Side-chain replacements in a minibinder against an AraC effector-binding domain

The target was an AraC effector-binding domain-containing protein from Bacillota, or possibly one domain of it.

Target sequence: MKVIIKNLPSLEVAFIRRTGSYFEPQDHWGKLLNWSIENKLYPLEQSFIGISLDNPELVASHMCRHDACVTIPKNFEKEQHEDVQFKSVDGGLYALYQFYDEPHKLSEVYRYMYAVWLPNSEYSADYDRDNLEFCMNNVAEDLEGKLKVDLFVPIKKNK

Starting minibinder: VSYTRADLTEPQRELLERVDRGIEEQQEAAKYDPVGAARAIAALSRLYMFVYGPLLPRVERERQ

The two are predicted to dock like this:
Amino acid sequence: MKVIIKNLPSLEVAFIRRTGSYFEPQDHWGKLLNWSIENKLYPLEQSFIGISLDNPELVASHMCRHDACVTIPKNFEKEQHEDVQFKSVDGGLYALYQFYDEPHKLSEVYRYMYAVWLPNSEYSADYDRDNLEFCMNNVAEDLEGKLKVDLFVPIKKNK
Amino acid sequence: VSYTRADLTEPQRELLERVDRGIEEQQEAAKYDPVGAARAIAALSRLYMFVYGPLLPRVERERQ
């Protein structure tokens, strides 16, 4: 597995927050896609990003938050959008893994990054920033049914 | 150094088992809704970081 060190700029996003169990349907993605189409942010130029904000071992399952995000251009008019919220996603140093495989194999990438790669690297996980999952394809359009995700794990250099 | 399921607490292992079952269910659902299944698998897969992340050394933040 190859891990690439990247320094990302801060990103402005529109997002829809779902509050509820991560084991239940993630219906806010459909709403975000519809909003993005209506505002001419899809299918071109913008990135869709998934962010899990809460640890279900520390936060009651029904209170866990997930943000479905789409990047927005600098001059995007933020007012008069009742269906979405806006925020800045922190830039800085990330460890990038470019995943392209059957979707069920994505969990092993997370285990590899946190249980194997990080402990043997010159970096530590930065728990003040979120993991970012950049959605790089539509799995339904992939000829092999593979999911393409750029996984960005926030890191700090040790000492 | 590598961490395995043997390094986890019982609640952490139970969460991971629930995650694995959820992912398996979504693999079957993918026959009918591949985009929705992939989104669900991604959301569930992120939970691995919450299980394994606490095993890592933490850098204390300087207080402001």

All structures and outcomes described here were computed, and none was measured in the laboratory.

1. The first candidate carried R39I and Y52W in the binder's second helix. In the starting design, which was the initial reference, R39 lay against target W29 and Y52 against target R111 and A115. The pair was predicted to be neutral and was not kept. W52 held the same partners, whereas I39 found no lasting contact, suggesting that the contact with W29 was dispensable.

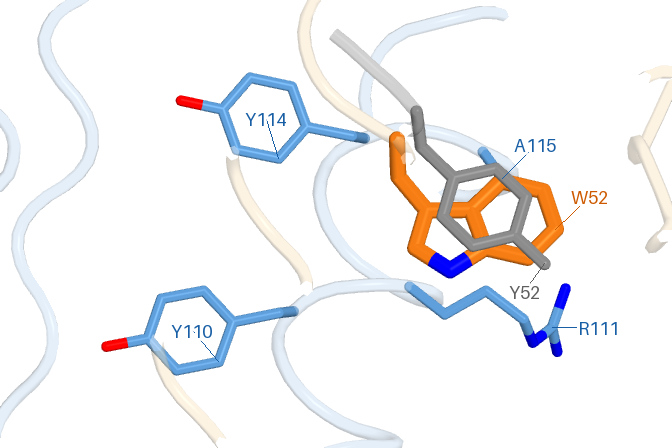
Y52W beside target R111 and A115, with the old side chain gray, the new one orange and target residues blue. In every panel, a dashed line is a polar contact in that particular model; the text goes by what most predictions agree on, which may be fewer bonds.

2. A38I and M49H changed two second-helix residues: A38 touched target V139, and M49 rested among target Y110, Y114 and N131. Predicted affinity fell sharply. I38 added target P103 and L147, while H49 hydrogen-bonded to N131 and left Y110. A polar ring may have suited that aromatic site poorly, or isoleucine may have crowded its neighbors.

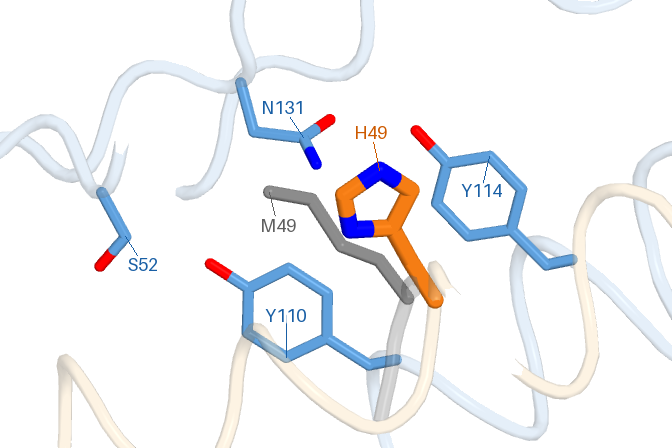
M49H among target Y110, Y114 and N131.

3. Next, A38R replaced the alanine facing target V139, and Y52L the tyrosine on target R111 and A115. This candidate was predicted to bind much worse. It could not be placed reliably on the target, so no contacts were available to show which replacement mattered.

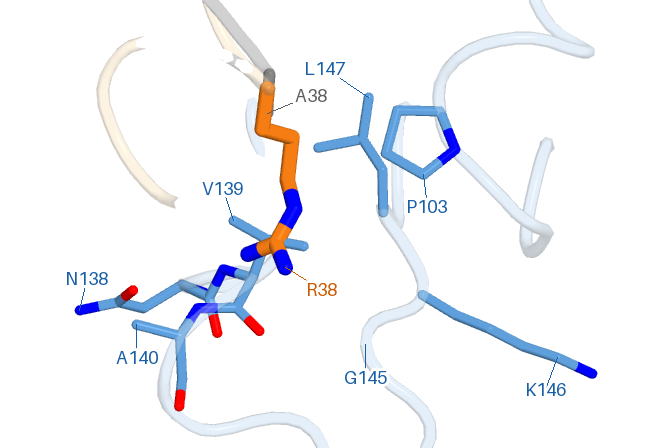
A38R overlaid on the reference pose, near target P103, V139 and L147.

4. M49H was then paired with F50L. The methionine had contacted target Y110, Y114 and N131, and the phenylalanine had covered target S52 and the D54 to P56 loop. By the model, binding became far less likely, and the complex had no dependable geometry. Having appeared in two poor candidates, H49 was suspect, although it had not been isolated.

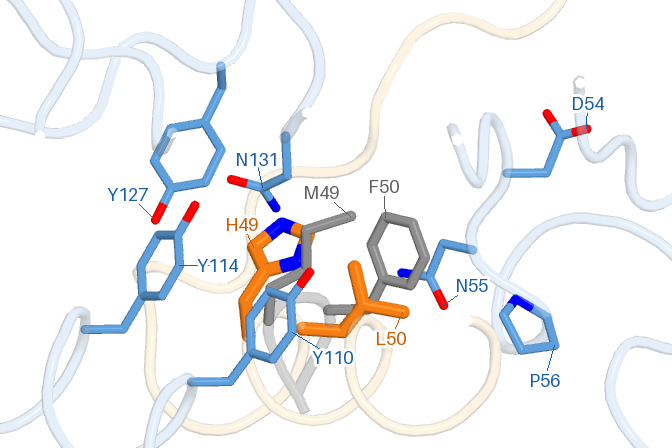
M49H and F50L with target D54, P56, Y110 and Y114.

5. L15M altered a first-helix leucine touching target F23 and E57. Alongside it, R46V removed a second-helix arginine that hydrogen-bonded to target S52 and H66, leaned on Y110 and formed a salt bridge with E133. The combination was predicted to be strongly deleterious. Its binding mode was unresolved, but a short, nonpolar valine could not have supplied those polar interactions, which may explain the loss.

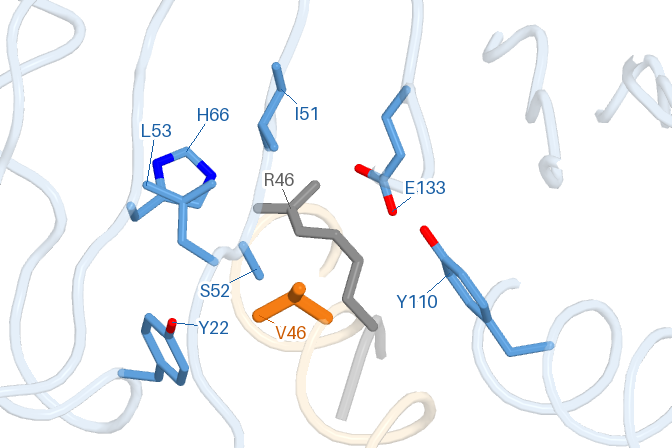
R46V superimposed on the reference pose, with target S52, H66 and E133.

6. R46Y changed the same arginine, the partner of target S52, H66 and E133, while Y48S shortened a side chain lying on target S107 and R111. The result was a large drop in predicted affinity. Y46 contacted target Y22 and Y110 and hydrogen-bonded to the S52 backbone, but S48 only grazed the surface. The missing salt bridge and the reduced packing at 48 were both plausible causes.

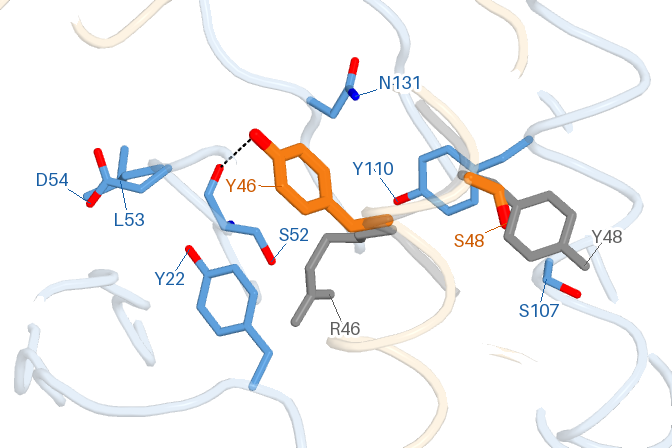
R46Y and Y48S near target Y22, S52, S107 and Y110.

7. V19E put a charge where the first helix met target F23, and L56V trimmed a second-helix leucine next to target P119. Together they were predicted to be very harmful, and no trustworthy arrangement emerged. A carboxylate against a phenyl ring would probably be unfavorable, though the shorter valine could also have contributed.

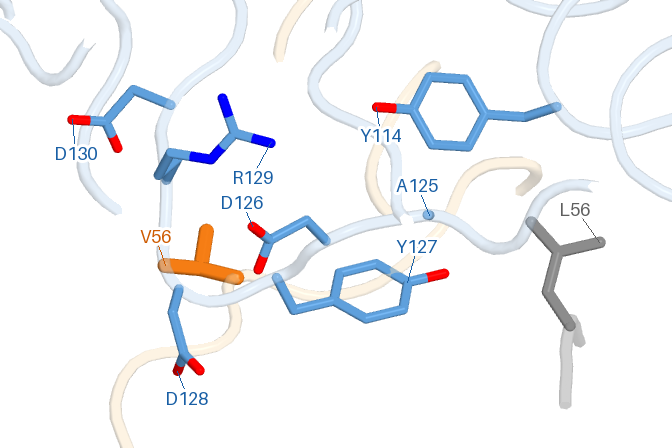
L56V laid onto the reference pose, near target Y114 and Y127.

8. A43L and L56W enlarged second-helix residues that touched target Q26 and P119, respectively. Predicted affinity stayed about level, and the starting design remained the reference. L43 extended to target Y22 and H66, and W56 stayed on P119. Both sites apparently had room for more bulk, without any net reward for filling it.

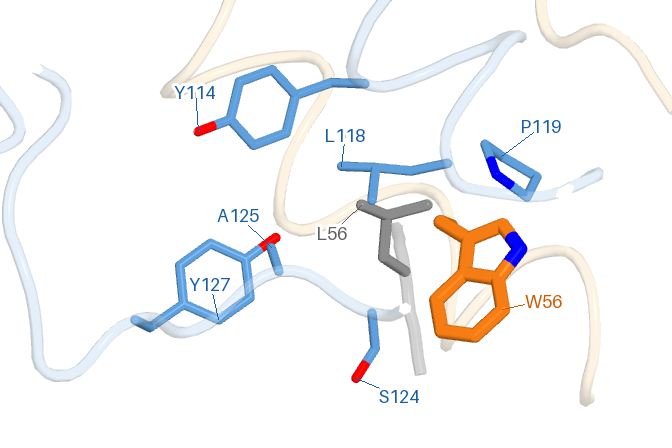
L56W beside target Y114, L118 and P119.

9. A42N, alone, replaced a second-helix alanine that only brushed target L106 and E133. The candidate was predicted to bind worse. N42 settled against L106 with no hydrogen bond to the target, so its amide may have given up water without compensation.

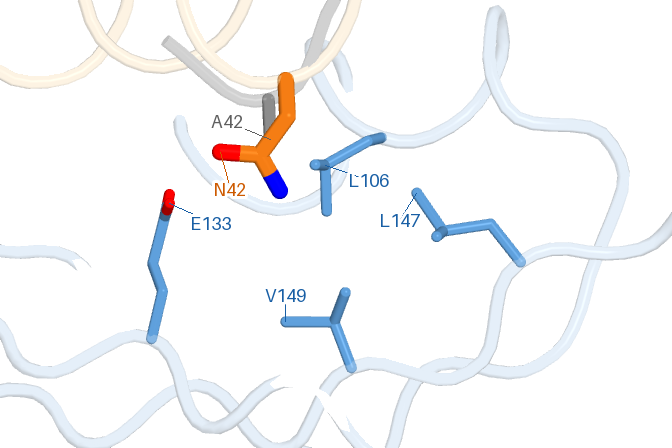
A42N facing target L106, E133 and L147.

10. Y52M exchanged the ring on target R111 and A115 for a flexible chain. The model made this candidate much less likely to bind. M52 touched target Y114 and A115 but left R111, and binder V1 and Y3 lost their backbone hydrogen bonds to target N120 and A115. The tyrosine may therefore have helped to seat the binder's N-terminal loop.

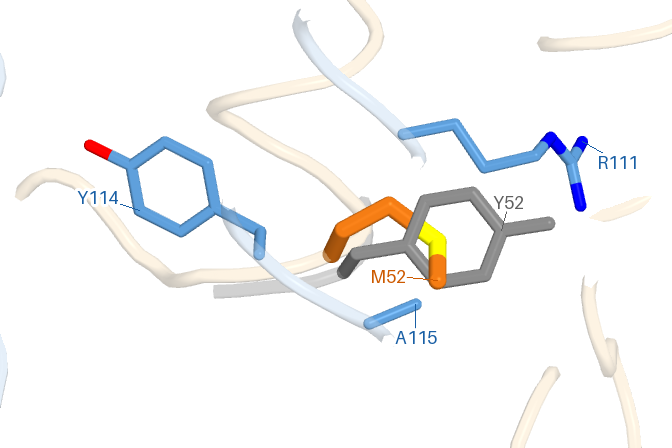
Y52M with target R111, Y114 and A115.

11. V19L lengthened the valine on target F23, and A42R the alanine just within reach of target L106 and E133. Predicted affinity rose, and this candidate became the reference. L19 stayed on F23, while R42 ran along target L106 and L147 and formed a salt bridge with E133. Arginine plausibly suited the site by offering an aliphatic stem to the leucines and a charge to the glutamate, although L19 may have shared the credit.

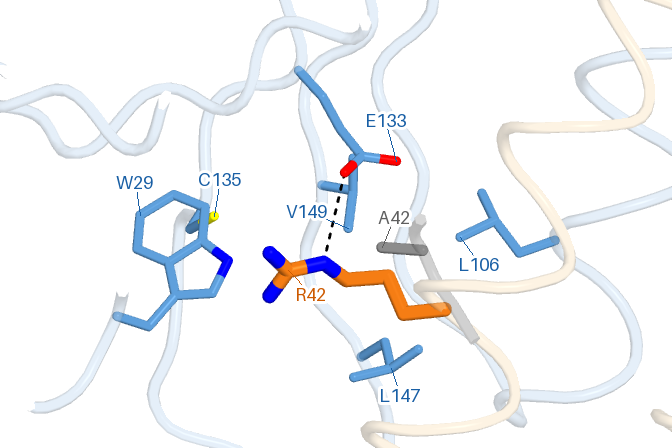
A42R among target L106, E133 and L147.

12. V1H changed the N-terminal residue, whose backbone hydrogen-bonded to target N120, and L47F changed a second-helix leucine against target Y22 and F23. Binding was predicted to be far worse than for the reference. The binder's placement was uncertain, so crowding of those target rings by F47 was only a guess.

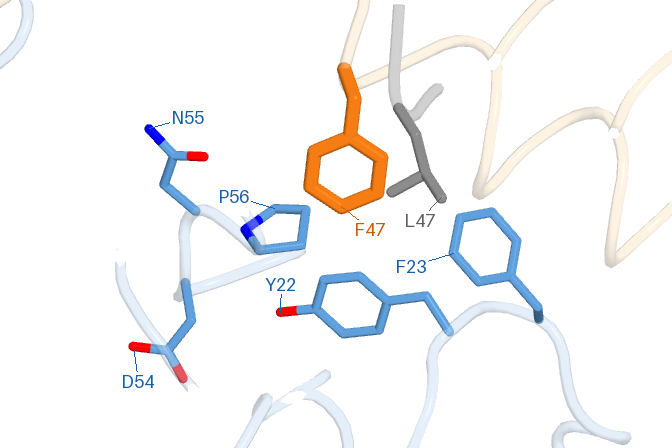
L47F near target Y22, F23 and P56.

13. P11H and R18F both lay in the first helix, where the proline skimmed target E57 and the arginine rested on target F23. These replacements were predicted to be highly deleterious. The model gave no convincing complex, leaving the cause unexplained.

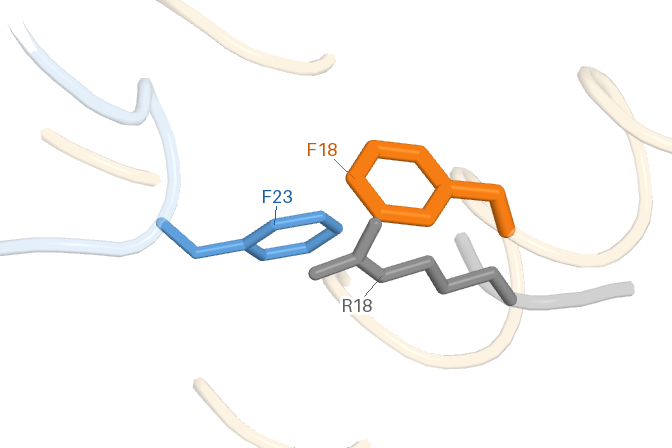
R18F next to target F23.

14. L15F replaced the leucine on target F23 and E57, and A43I an alanine now in marginal contact with target Q26. Predicted affinity dropped steeply. F15 touched target P56 and E57 but not F23, and I43 reached target Y22, Q26 and H66. Leucine at 43 had made the same contacts in a neutral candidate, which pointed tentatively to F15 or to isoleucine's branching close to the backbone.

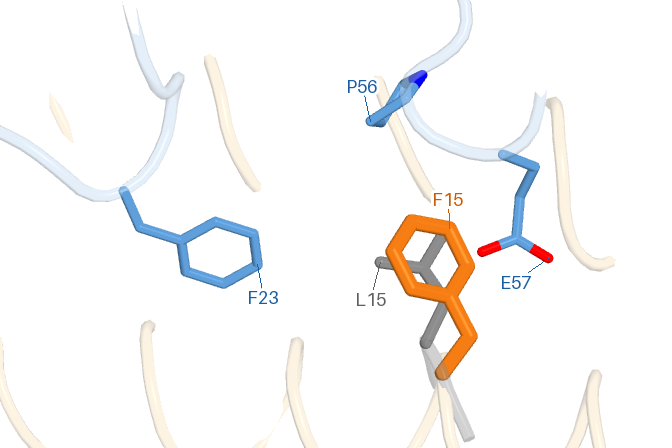
L15F with target F23, P56 and E57.

15. Y52F removed only the hydroxyl from the tyrosine against target R111 and A115. This was predicted to be very harmful. F52 kept both partners, and although binder L56 lost target Y114, the contacts did not explain so large an effect. Since tryptophan had been tolerated in a pair and methionine alone had not, the site may prefer an aromatic side chain bearing a polar group.

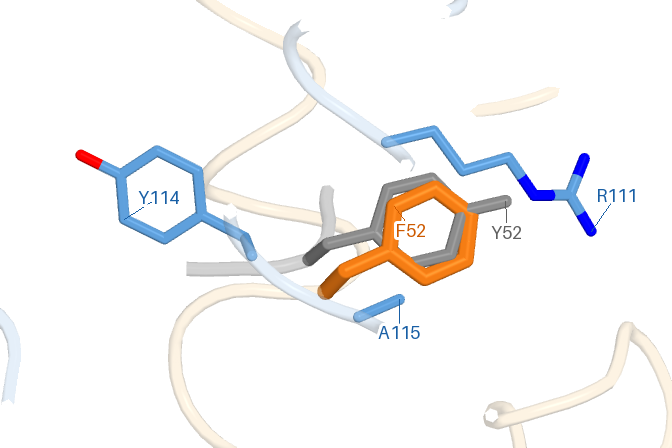
Y52F beside target R111, Y114 and A115.

16. P54S and P57R replaced two prolines late in the second helix. P54 had scarcely reached target N55, and P57 had no consistent partner. The pair was predicted to be beneficial and was carried into the new reference. S54 hydrogen-bonded to target N55 and E57, and R57 lay against target Y127. Either these contacts or the removal of prolines from the helix could have helped, and the two replacements were not separated.

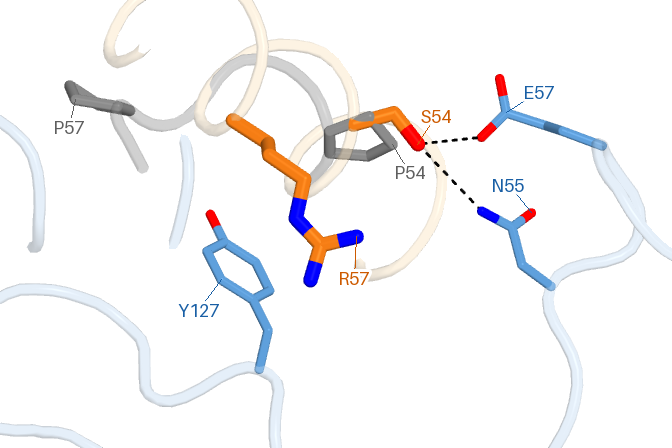
P54S and P57R with target N55, E57 and Y127.

17. A38V enlarged the alanine by target V139, while F50N put an amide in place of the ring covering target S52 and D54 to P56. The candidate was predicted to bind far worse. V38 added target P103 and L147, and N50 hydrogen-bonded to the D54 backbone, but the binder shifted and its R46 lost the hydrogen bond to S52. Loss of the broad ring was a likely cause, although every candidate with a larger residue at 38 had also fared badly.

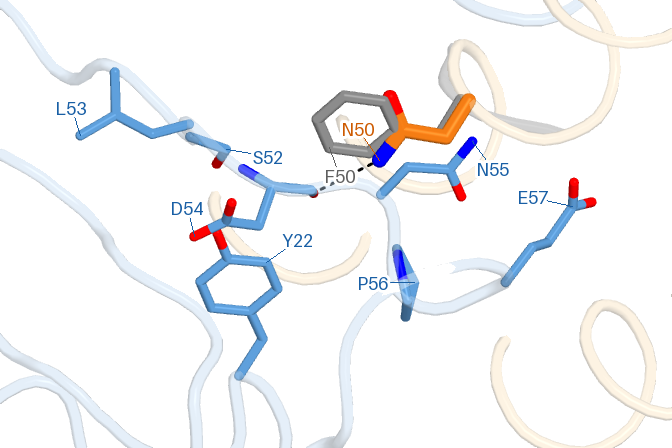
F50N against target S52, D54, N55 and P56.

18. G53I added a side chain to a second-helix glycine whose backbone hydrogen-bonded to target Y127. By the model, binding became less likely. I53 contacted target Y114 and Y127, but the backbone bond disappeared, as did packing of binder V1 on target P119. Glycine probably allowed a close approach that isoleucine obstructed.

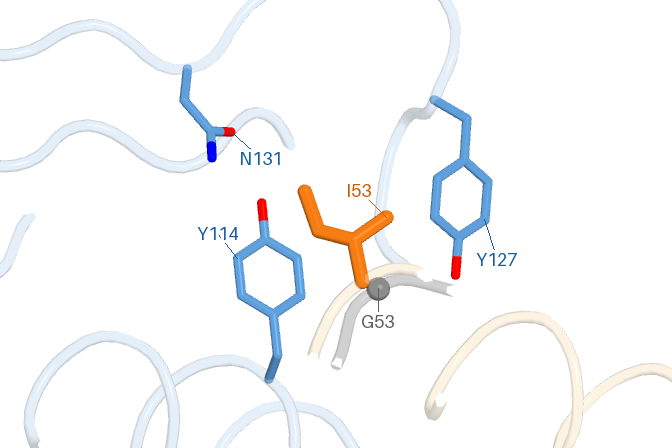
G53I near target Y114 and Y127.

19. M49G removed the side chain lying among target Y110, Y114 and N131. The replacement was predicted to be helpful and was kept. G49 made only glancing contact with the tyrosines, while binder R46 gained packing on target S52 and N131 at the expense of its hydrogen bond to S52. Methionine may have crowded this site, and freeing the space perhaps let the arginine settle differently.

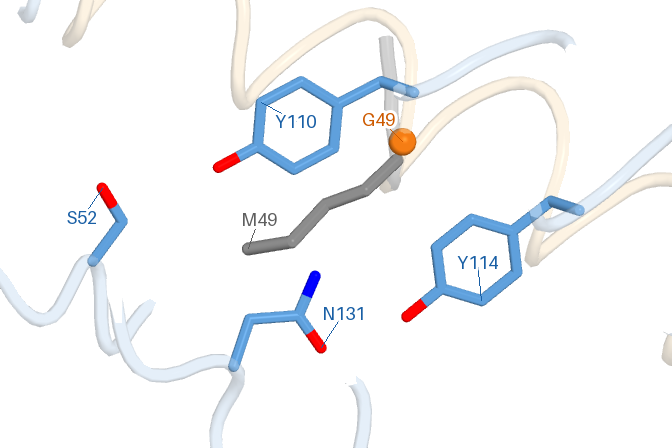
M49G with target S52, Y110, Y114 and N131.

The best design was candidate 19, which combined V19L, A42R, M49G, P54S and P57R. It was predicted to bind far better than the start, with a confidently modelled interface.

Final sequence: VSYTRADLTEPQRELLERLDRGIEEQQEAAKYDPVGAARAIRALSRLYGFVYGSLLRRVERERQ

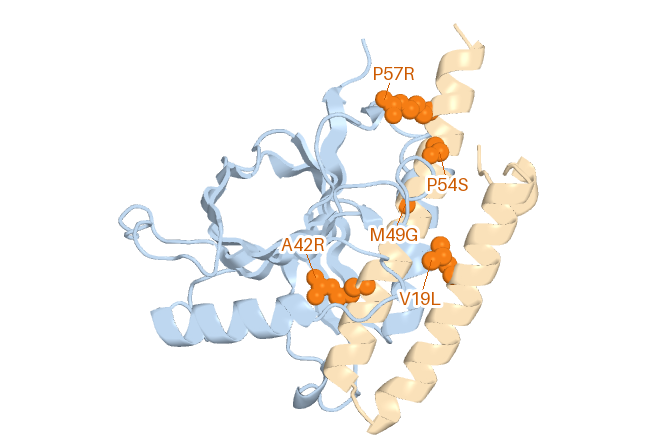
The final complex, with the target pale blue, the binder pale orange and side chains differing from the start as orange spheres.

Overall, the predictions favored an interface carried by the binder's second helix. They preferred arginine at 42, between the target's leucines and E133, a retained arginine at 46, phenylalanine at 50 over the target's D54 to P56 loop, and tyrosine, or possibly tryptophan, at 52. Glycine was preferred at 49 and 53, and serine at 54 with arginine at 57 was favored over the prolines. The first helix supplied R18 and L19 against target F23.

Single replacements argued against asparagine at 42, methionine or phenylalanine at 52, and isoleucine at 53. With less certainty, because they came in pairs, the predictions also disfavored bulk at 38, phenylalanine at 15, 18 or 47, glutamate at 19, histidine at 49, and the loss of R46, Y48 or F50.